Q: Which surface of the target, the chemotaxis protein CheW from Mesoaciditogaceae, does this 67-residue minibinder cover?

Target: MTVKAPEKPFEILGLIINDREYAVDIEMVELIVETPEIAKVPNSKDFLKGVMNLRGRIVPVVDTKKLTKSSGKESNPNSNIVITRIEDNEVGFLVDSVTEVMWVKPDEFDTTLKIDGSSYVKGVIMKGNRLLSFLDLAKIVKDEIDSNI

Starting binder: PPPLFKNDRAARRLLFILLLILPPDSTEADVEEVGEFLRPFILPEQWSDFAEVIDYARPFFRLRRLR

The predicted pose of the binder on its target:
């Protein structure tokens, strides 16, 4: 699989999942909320934490620990949900915490390096002494939708 | 997709949610159960639209199960 690295600086949101740092494209992020009560949906996919009500809208919440093949504990009480927009749809991603927004230069992003072998990791960001796996959250959602069609 | 869902953003978003939630080997009974579970999250004025989305979604999962 070929992932094309950006040729210009881009902005990311840092995330923590099971003590590892990840990054997502800030442009897909609508807002970040403290994890509210999430209603577990019966007969749902394993990665689905449940649904939440966001200003009268149903927002499905994906458990990122199920996506990253992490073996950590269940979500902690101080977790966050990153609300994203993917093709006009809102999807929440449950993470242990968010860190910061940062600019990433092209020479700080390596598409050939894979830490966990996940097909959803587009590459690795090397920012100073920090190593962040760049997640393609949109691909995750699209693959799950396509598997049902 | 049916023309009803092409021109109705709310219906398409509800369908997206169902397709993300339910496994591909879901039965029609599973779809109905999830629909009843989600009903309290739907505004009353949208209940008939929601019922139409559930009806549209049920054959997708039934067809997959039969494979």
């Amino acid at each position: 699989m070929t992932v094309k690295a950006p040729e210009k600086p881009f902005e990311i949101l840092g995330l923590i999942i099971n003590d590892r740092e990840y990054a997502v494209d800030i442009e897909m992020v609508e807002l970040i909320v403290e994890t509210p009560e999430i209603a577990k949906v019966p007969n749902s996919k394993d990665f689905l934490k449940g649904v939440m009500n966001l200003r009268g809208r149903i927002v499905p919440v994906v458990d990122t620990k199920k996506l990253t093949k992490s073996s950590g504990k269940e979500s902690n009480p101080n977790s966050n949900i990153v609300i994203t927009r993917i093709e006009d749809n809102e999807v929440g991603f449950l993470v242990d915490s968010v860190t910061e927004v940062m600019w990433v230069k092209p020479d700080e992003f390596d598409t050939t390096l894979k830490i966990d072998g996940s097909s959803y990791v587009k590459g690795v960001i090397m920012k100073g002494n920090r190593l962040l796996s760049f997640l393609d959250l949109a691909k995750i959602v699209k693959d799950e939708i396509d598997s049902n069609i | 997709p049916p023309p009803l869902f092409k021109n109705d953003r709310a219906a398409r978003r509800l369908l997206f949610i169902l397709l993300l939630i339910l496994p591909p080997d879901s039965t029609e009974a599973d779809v109905e159960e999830v629909g009843e579970f989600l009903r309290p999250f739907i505004l009353p004025e949208q209940w008939s639209d929601f019922a139409e989305v559930i009806d549209y979604a049920r054959p997708f999962f039934r067809l997959r199960r039969l494979r």

A: It covers a hydrophobic patch around target Val51, Ile58, Pro60 and Val91, bordered by the Ala39–Lys45 loop, acidic Asp88 and the helix ending at Asn148. All structures and binding effects here are computed predictions, not measurements. Edited residues are the binder's, and their contact partners are the target's. Each mutant builds on the best design so far, the parent.

Q: Binder Leu20 touches target Phe47, Pro60 and Val91, Pro23 and Phe37 meet the loop, and Leu14 grazes Ile58. Does phenylalanine in place of both Leu14 and Leu20, with glycine in place of Pro23 and valine in place of Phe37, destabilize the association?

A: Yes, it is predicted to be less stable. Phe20 reaches more target residues, but Gly23 and Val37 only skim the loop, which may outweigh that gain.

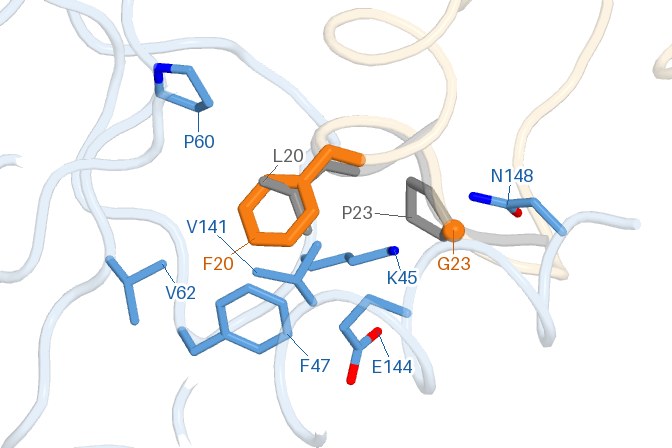
Phenylalanine in place of Leu20 and glycine in place of Pro23 (old gray, new orange), near target Lys45 and Phe47 (blue). These views use one predicted model apiece and draw its polar contacts as dashes; the text follows the consensus of the predictions, so the two can differ.

Q: Phe16 contacts target Val91 and Ile145, Leu38 meets Val51, and Phe61 grazes Asn148. What follows from glutamine in place of Phe16, isoleucine in place of Leu20, tyrosine in place of Leu38 and leucine in place of Phe61?

A: Predicted binding becomes far weaker, with no reliable placement. Polar glutamine may suit the hydrophobic patch poorly.

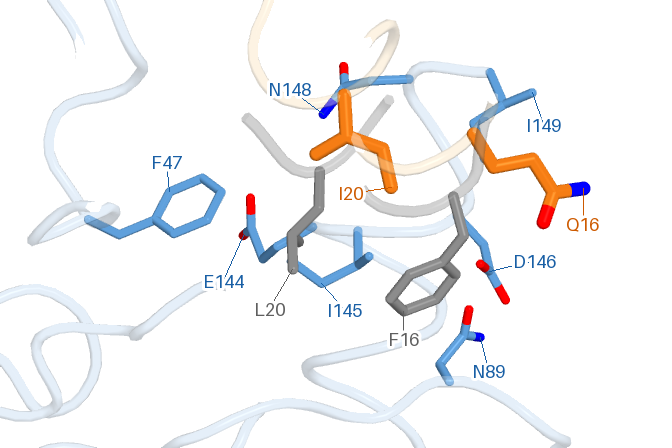
Isoleucine in place of Leu20 and glutamine in place of Phe16, near target Phe47 and Ile145.

Q: Arg64 hydrogen-bonds to the backbone of target Ser147 and Asn148. Is the binder better or worse with leucine in place of Arg64, lysine in place of Pro23 and valine in place of Phe37?

A: Worse, as modelled. Lys23 keeps proline's contacts, so Val37's looser packing and the lost arginine bonds are likelier causes.

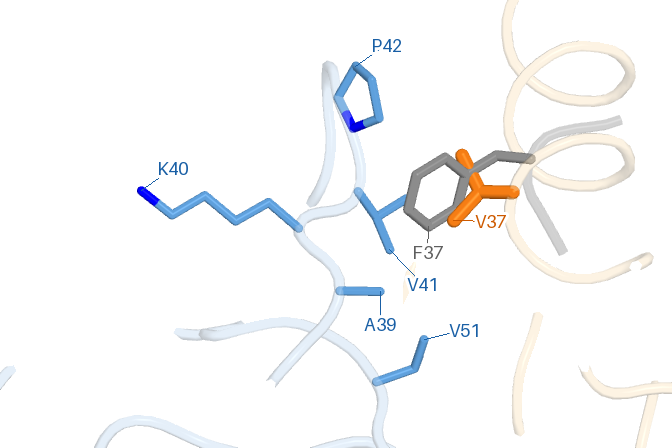
Valine in place of Phe37, near target Val41 and Pro42.

Q: Ile17 rests on target Ile58 and Pro60, while Pro24 brushes Lys45. Would leucine in place of Phe16, glutamate in place of Ile17 and valine in place of Pro24 make binding stronger or weaker?

A: Far weaker, by prediction, and the binder's position is uncertain. Burying a charge against hydrophobic residues is a plausible cost.

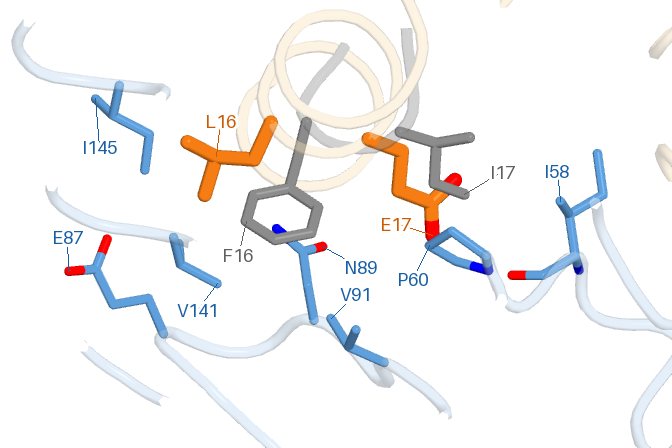
Leucine in place of Phe16 and glutamate in place of Ile17, near target Ile58 and Val91.

Q: Glu33 hydrogen-bonds to target Asn43, and Ile42 touches Ile58. Should we expect improvement from threonine in place of Glu33, valine in place of Ile42, methionine in place of Phe61 and glutamate in place of Arg64?

A: No, expect a decline. All four make only glancing contact, and the lost hydrogen bonds probably contribute.

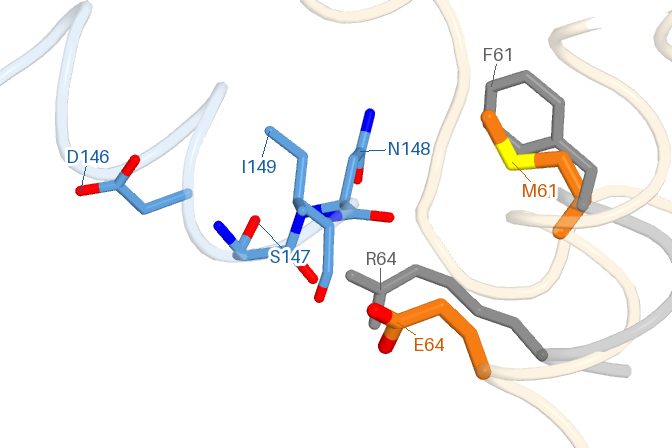
Glutamate in place of Arg64 and methionine in place of Phe61, near target Asn148.

Q: Arg13 forms a salt bridge with target Asp88, Ile21 touches Leu48, and Phe41 covers Ala39, Val51 and Ile58. Do leucine in place of both Arg13 and Ile21, tryptophan in place of Phe41 and glutamine in place of Arg64 destabilize the complex?

A: Yes, predicted stability falls sharply, leaving no dependable structure. Lost charge pairing and crowding could both matter.

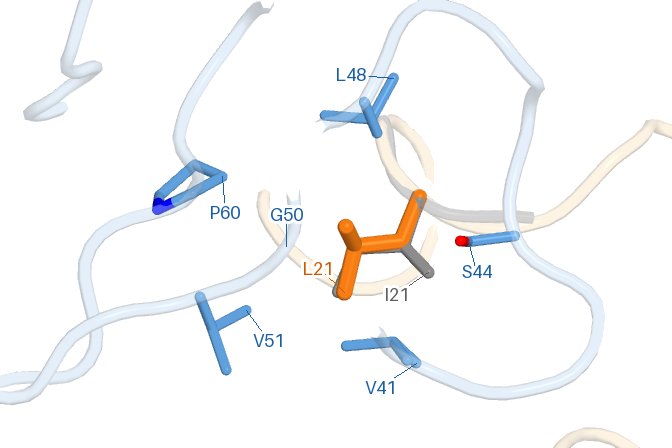
Leucine in place of Ile21, near target Val41 and Leu48.

Q: Unlike Leu20, binder Glu36, Phe60 and Arg67 lack steady contacts. What comes of phenylalanine in place of Leu20, arginine in place of Glu36, histidine in place of Phe60 and glutamine in place of Arg67?

A: Predicted binding becomes stronger, and this mutant becomes the parent. Phe20 adds target Leu48, Val62, Val141, Glu144 and Ile145 to leucine's contacts, while His60 hydrogen-bonds to the backbone of Asn148. Either fuller packing or the new bond could be responsible.

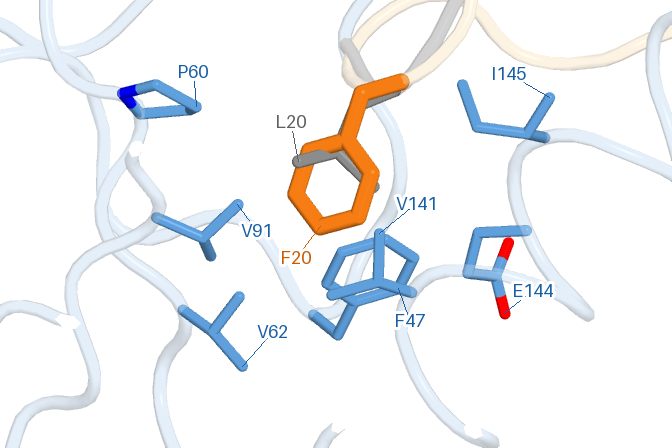
Phenylalanine in place of Leu20, near target Phe47, Val62 and Val141.

Q: Val34 touches target Val41. Does alanine in place of Val34, with histidine in place of Arg13 and isoleucine in place of Phe20, give a better or worse binder?

A: A worse one, by prediction. His13 bonds to the backbone of target Ile58 but loses Asp88, Ile20 reaches less of the pocket, and Ala34 loses contact. These losses probably add up.

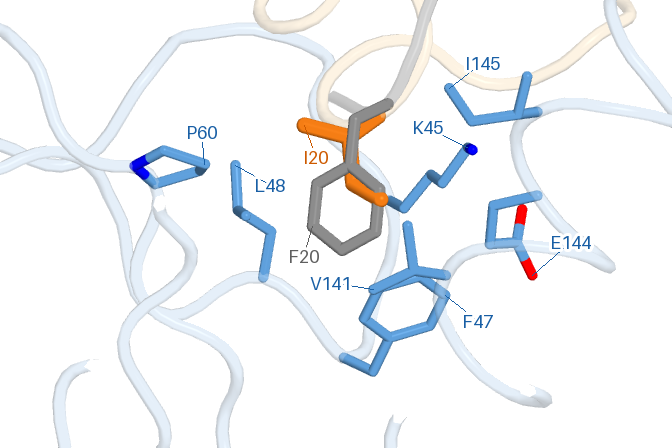
Isoleucine in place of Phe20, near target Pro60 and Glu144.

Q: Arg12 has no steady partner. Would you call binding stronger or weaker with lysine in place of both Arg12 and Arg64, leucine in place of Phe20 and leucine in place of Glu33?

A: Neither; it is predicted to be comparable, so the parent stays. Leu20 touches less, but binder Ile17, Leu19 and Ile21 regain contacts, perhaps compensating. Lys64 bonds to the backbone of target Asn148.

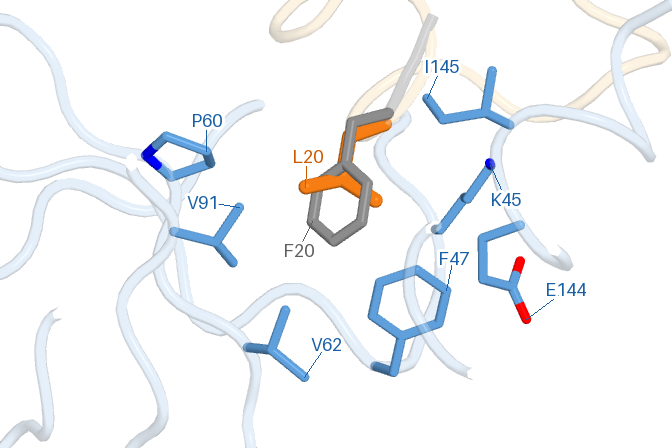
Leucine in place of Phe20, near target Phe47, Pro60 and Val91.

Q: Phe20 occupies the pocket, Leu38 meets target Val51, and His60 bonds to Asn148. Should tryptophan in place of Phe20, tyrosine in place of Leu38 and isoleucine in place of His60 help?

A: No, expect a steep decline, with no trustworthy binding mode. The larger rings may not fit.

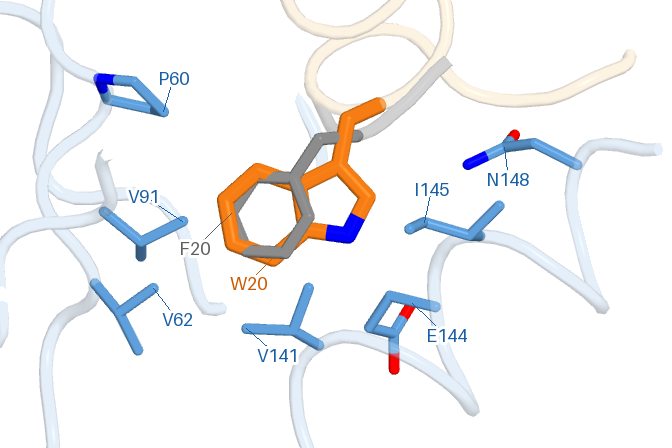
Tryptophan in place of Phe20, near target Pro60 and Val91.

Q: Leu38 and Phe41 share target Val51. Is association less stable with histidine in place of Leu38, tryptophan in place of Phe41 and leucine in place of Arg13?

A: Yes, far less in the prediction, which cannot place the binder confidently. Disturbed hydrophobic packing and removal of a salt bridge are possible reasons.

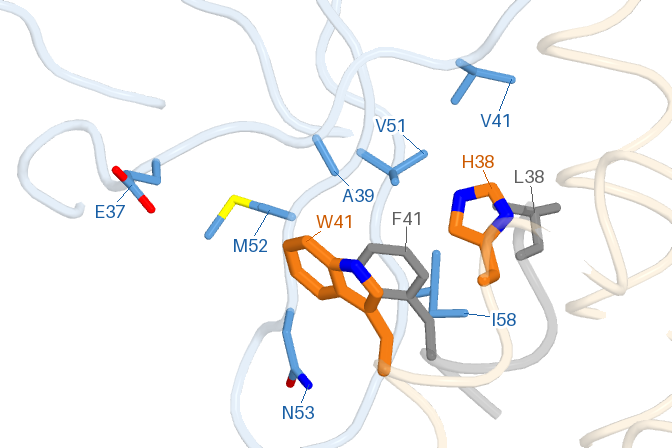
Tryptophan in place of Phe41 and histidine in place of Leu38, near target Val51 and Ile58.

Q: Arg9 pairs with target Asp88, and Phe61 now rests on Asn148. What is the consequence of alanine in place of Arg9, arginine in place of Phe20, isoleucine in place of Pro23 and tryptophan in place of Phe61?

A: Modelled binding becomes much weaker, and no clear arrangement emerges. A charge in the hydrophobic pocket is one likely problem.

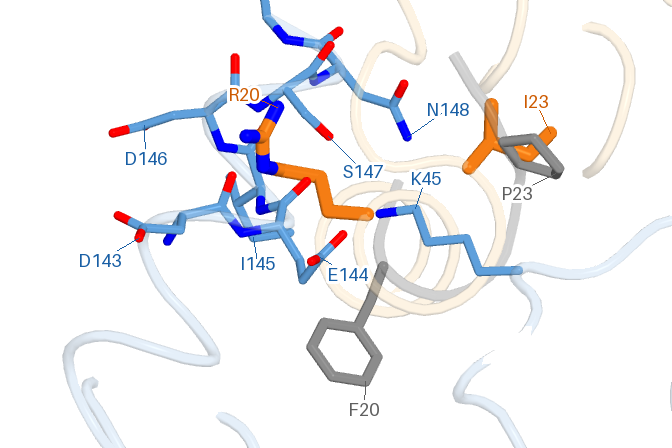
Arginine in place of Phe20 and isoleucine in place of Pro23, overlaid on the parent's pose near target Lys45 and Glu144.

Q: Phe16 and Phe20 share target Val91, and Leu22's backbone bonds to Asn148. Is the binder better or worse with lysine in place of both Phe16 and Leu22, and tryptophan in place of Phe20?

A: Far worse, as predicted, with contacts too uncertain to read. Added charge and bulk probably suit this patch badly.

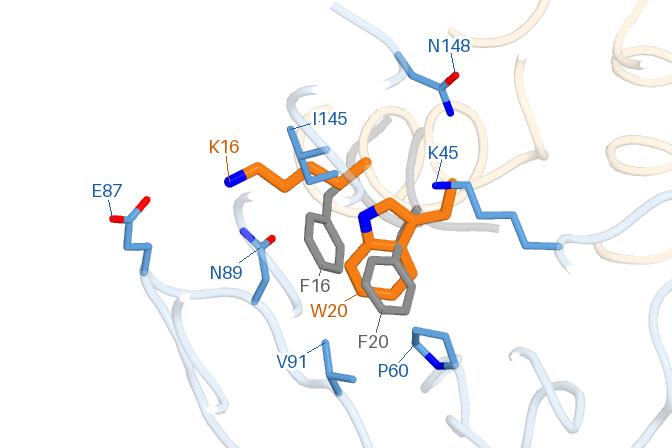
Tryptophan in place of Phe20 and lysine in place of Phe16, overlaid on the parent's pose near target Val91 and Ile145.

Q: Arg9 reaches target Asp88, while Phe61 and Arg64 meet Asn148. Would tyrosine in place of both Arg9 and Phe61, with histidine in place of Arg64, strengthen or weaken binding?

A: Weaken it, by prediction. Tyr9 and His64 find no steady partner, suggesting that arginine's reach and charge matter at these edges.

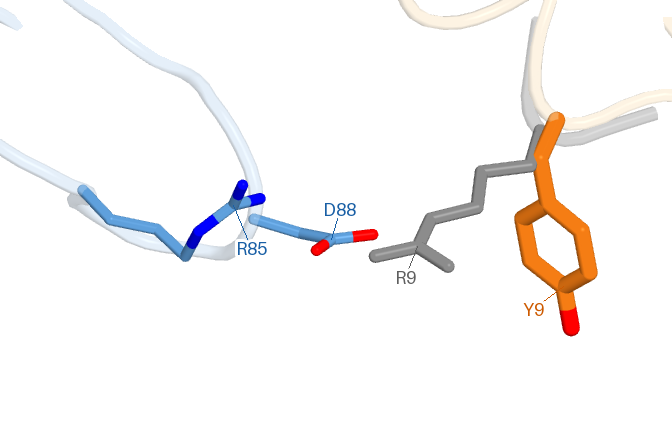
Tyrosine in place of Arg9, near target Arg85 and Asp88.

Q: Pro3 lacks steady contact, Pro23 lies along target Asn43–Lys45, and Ile42 meets Ile58. Should we expect improvement from glutamate in place of Pro3, lysine in place of Pro23 and valine in place of Ile42?

A: Yes, improvement is expected, and all three carry forward. Lys23 keeps the loop contacts, Val42 only grazes Ile58, and binder His60 gains target Ile149. These small shifts do not clearly explain the gain.

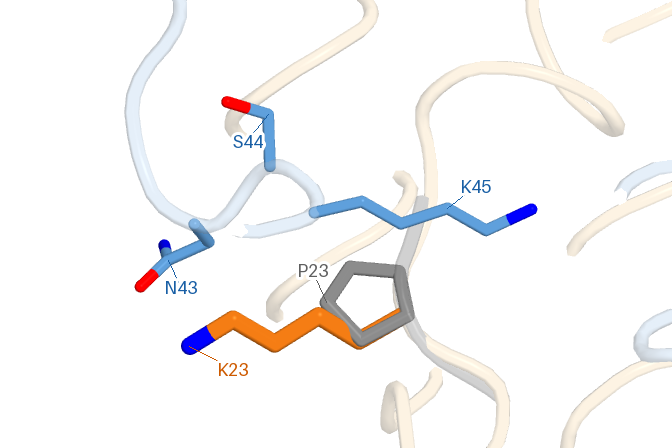
Lysine in place of Pro23, near target Asn43, Ser44 and Lys45.

Q: Phe37 spans target Ala39–Pro42, Arg64 now bonds to Ser147 and Ile149, and Gln46 has no steady partner. Do valine in place of Phe37, asparagine in place of Gln46 and leucine in place of Arg64 destabilize the association?

A: Yes, greatly, in the prediction. Val37 retains only Pro42, Leu64 disengages, and binder His60 loses its hydrogen bond. Two edges apparently loosen together.

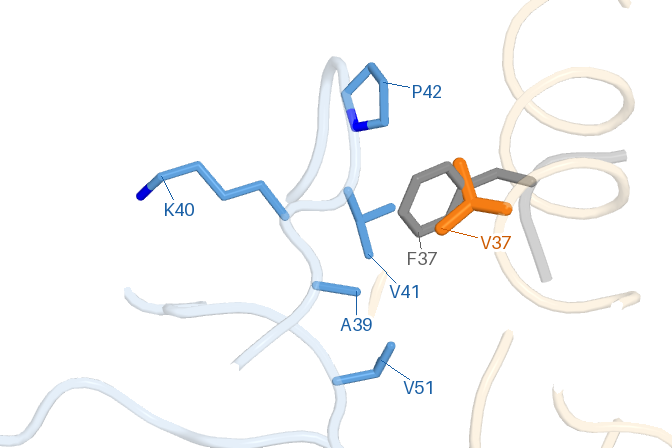
Valine in place of Phe37, near target Ala39 and Pro42.

Q: Arg13 still pairs with target Asp88, and Ile21 touches Leu48. What happens with lysine in place of Arg13, valine in place of Ile21 and leucine in place of both Phe16 and Phe37?

A: Predicted binding becomes far weaker. Val21 preserves its contacts, but Leu16 keeps only Ile145 and Leu37 only Pro42. Lys13 loses Asp88 while staying near positive target Arg85. Matching charge or hydrophobicity seems insufficient without matching shape.

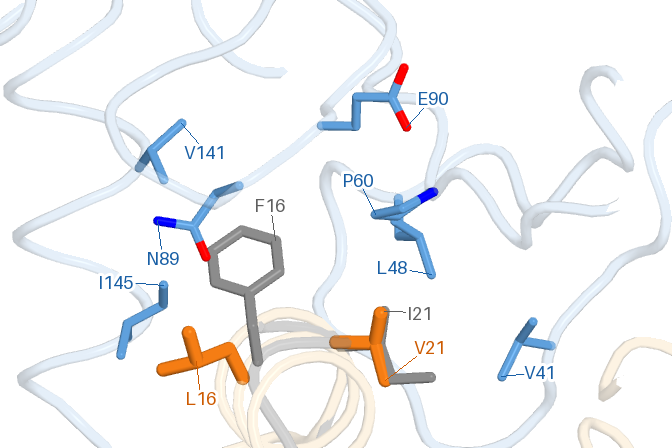
Valine in place of Ile21 and leucine in place of Phe16, near target Leu48 and Ile145.

Q: Phe41 covers target Ala39, Val51 and Ile58, whereas Trp47 lacks steady contact. Is binding stronger or weaker with leucine in place of both Phe41 and Arg64, and arginine in place of Trp47?

A: Weaker, as modelled. Leu41 keeps only Ile58, and the hydrogen bonds from binder positions 60 and 64 vanish. Either loss could explain it.

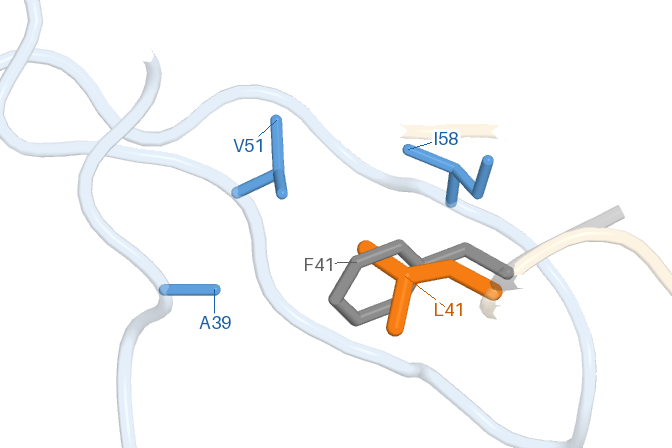
Leucine in place of Phe41, near target Ala39, Val51 and Ile58.

Q: Asp30 brushes target Asn43, Val34 meets Val41, and Leu38 meets Val51. Should asparagine in place of Asp30, isoleucine in place of Val34 and phenylalanine in place of Leu38 improve the binder?

A: No, expect a large decline. Asn30 bonds to Asn43, Ile34 shifts to Pro42 and Phe38 adds Ile58, but binder Phe41 loses Val51. Extra bulk may displace neighbours, though the contacts hardly explain so large a drop.

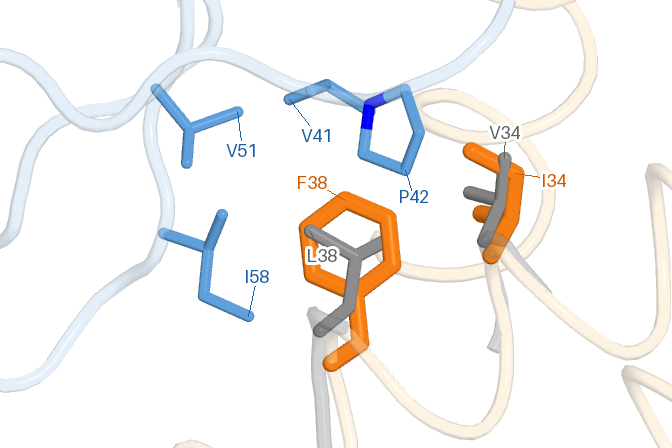
Phenylalanine in place of Leu38 and isoleucine in place of Val34, near target Pro42 and Val51.

Q: Which design is best overall?

A: The one with glutamate in place of Pro3, phenylalanine in place of Leu20, lysine in place of Pro23, arginine in place of Glu36, valine in place of Ile42, histidine in place of Phe60 and glutamine in place of Arg67. It is predicted to bind far better than the start, with a confidently modelled interface.

Final binder: PPELFKNDRAARRLLFILLFILKPDSTEADVEEVGRFLRPFVLPEQWSDFAEVIDYARPHFRLRRLQ

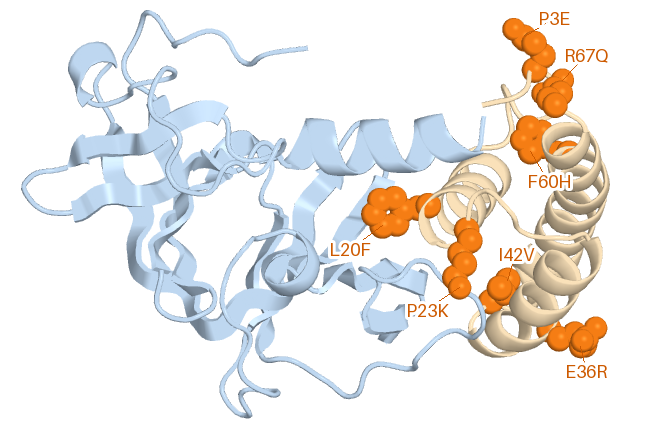
The final complex, with the target pale blue, the binder pale orange and changed side chains as orange spheres.

Q: What does this target want from a binder?

A: The predictions favor a closely fitted hydrophobic centre. On the binder, that means phenylalanine at 16 and phenylalanine or leucine at 20 around target Val91, Phe37 along the target loop, and Leu38 and Phe41 over target Val51. At the edges, they favor binder Arg9 and Arg13 for target Asp88, and His60 plus arginine or lysine at 64 for the backbone around target Asn148.

Because edits come in groups, each preference is an inference. With that caution, the predictions argue against polar or charged side chains at binder positions 16, 17 and 20, tryptophan at 20 or 41, rings at 38, and smaller replacements for Phe16, Phe37 or Phe41.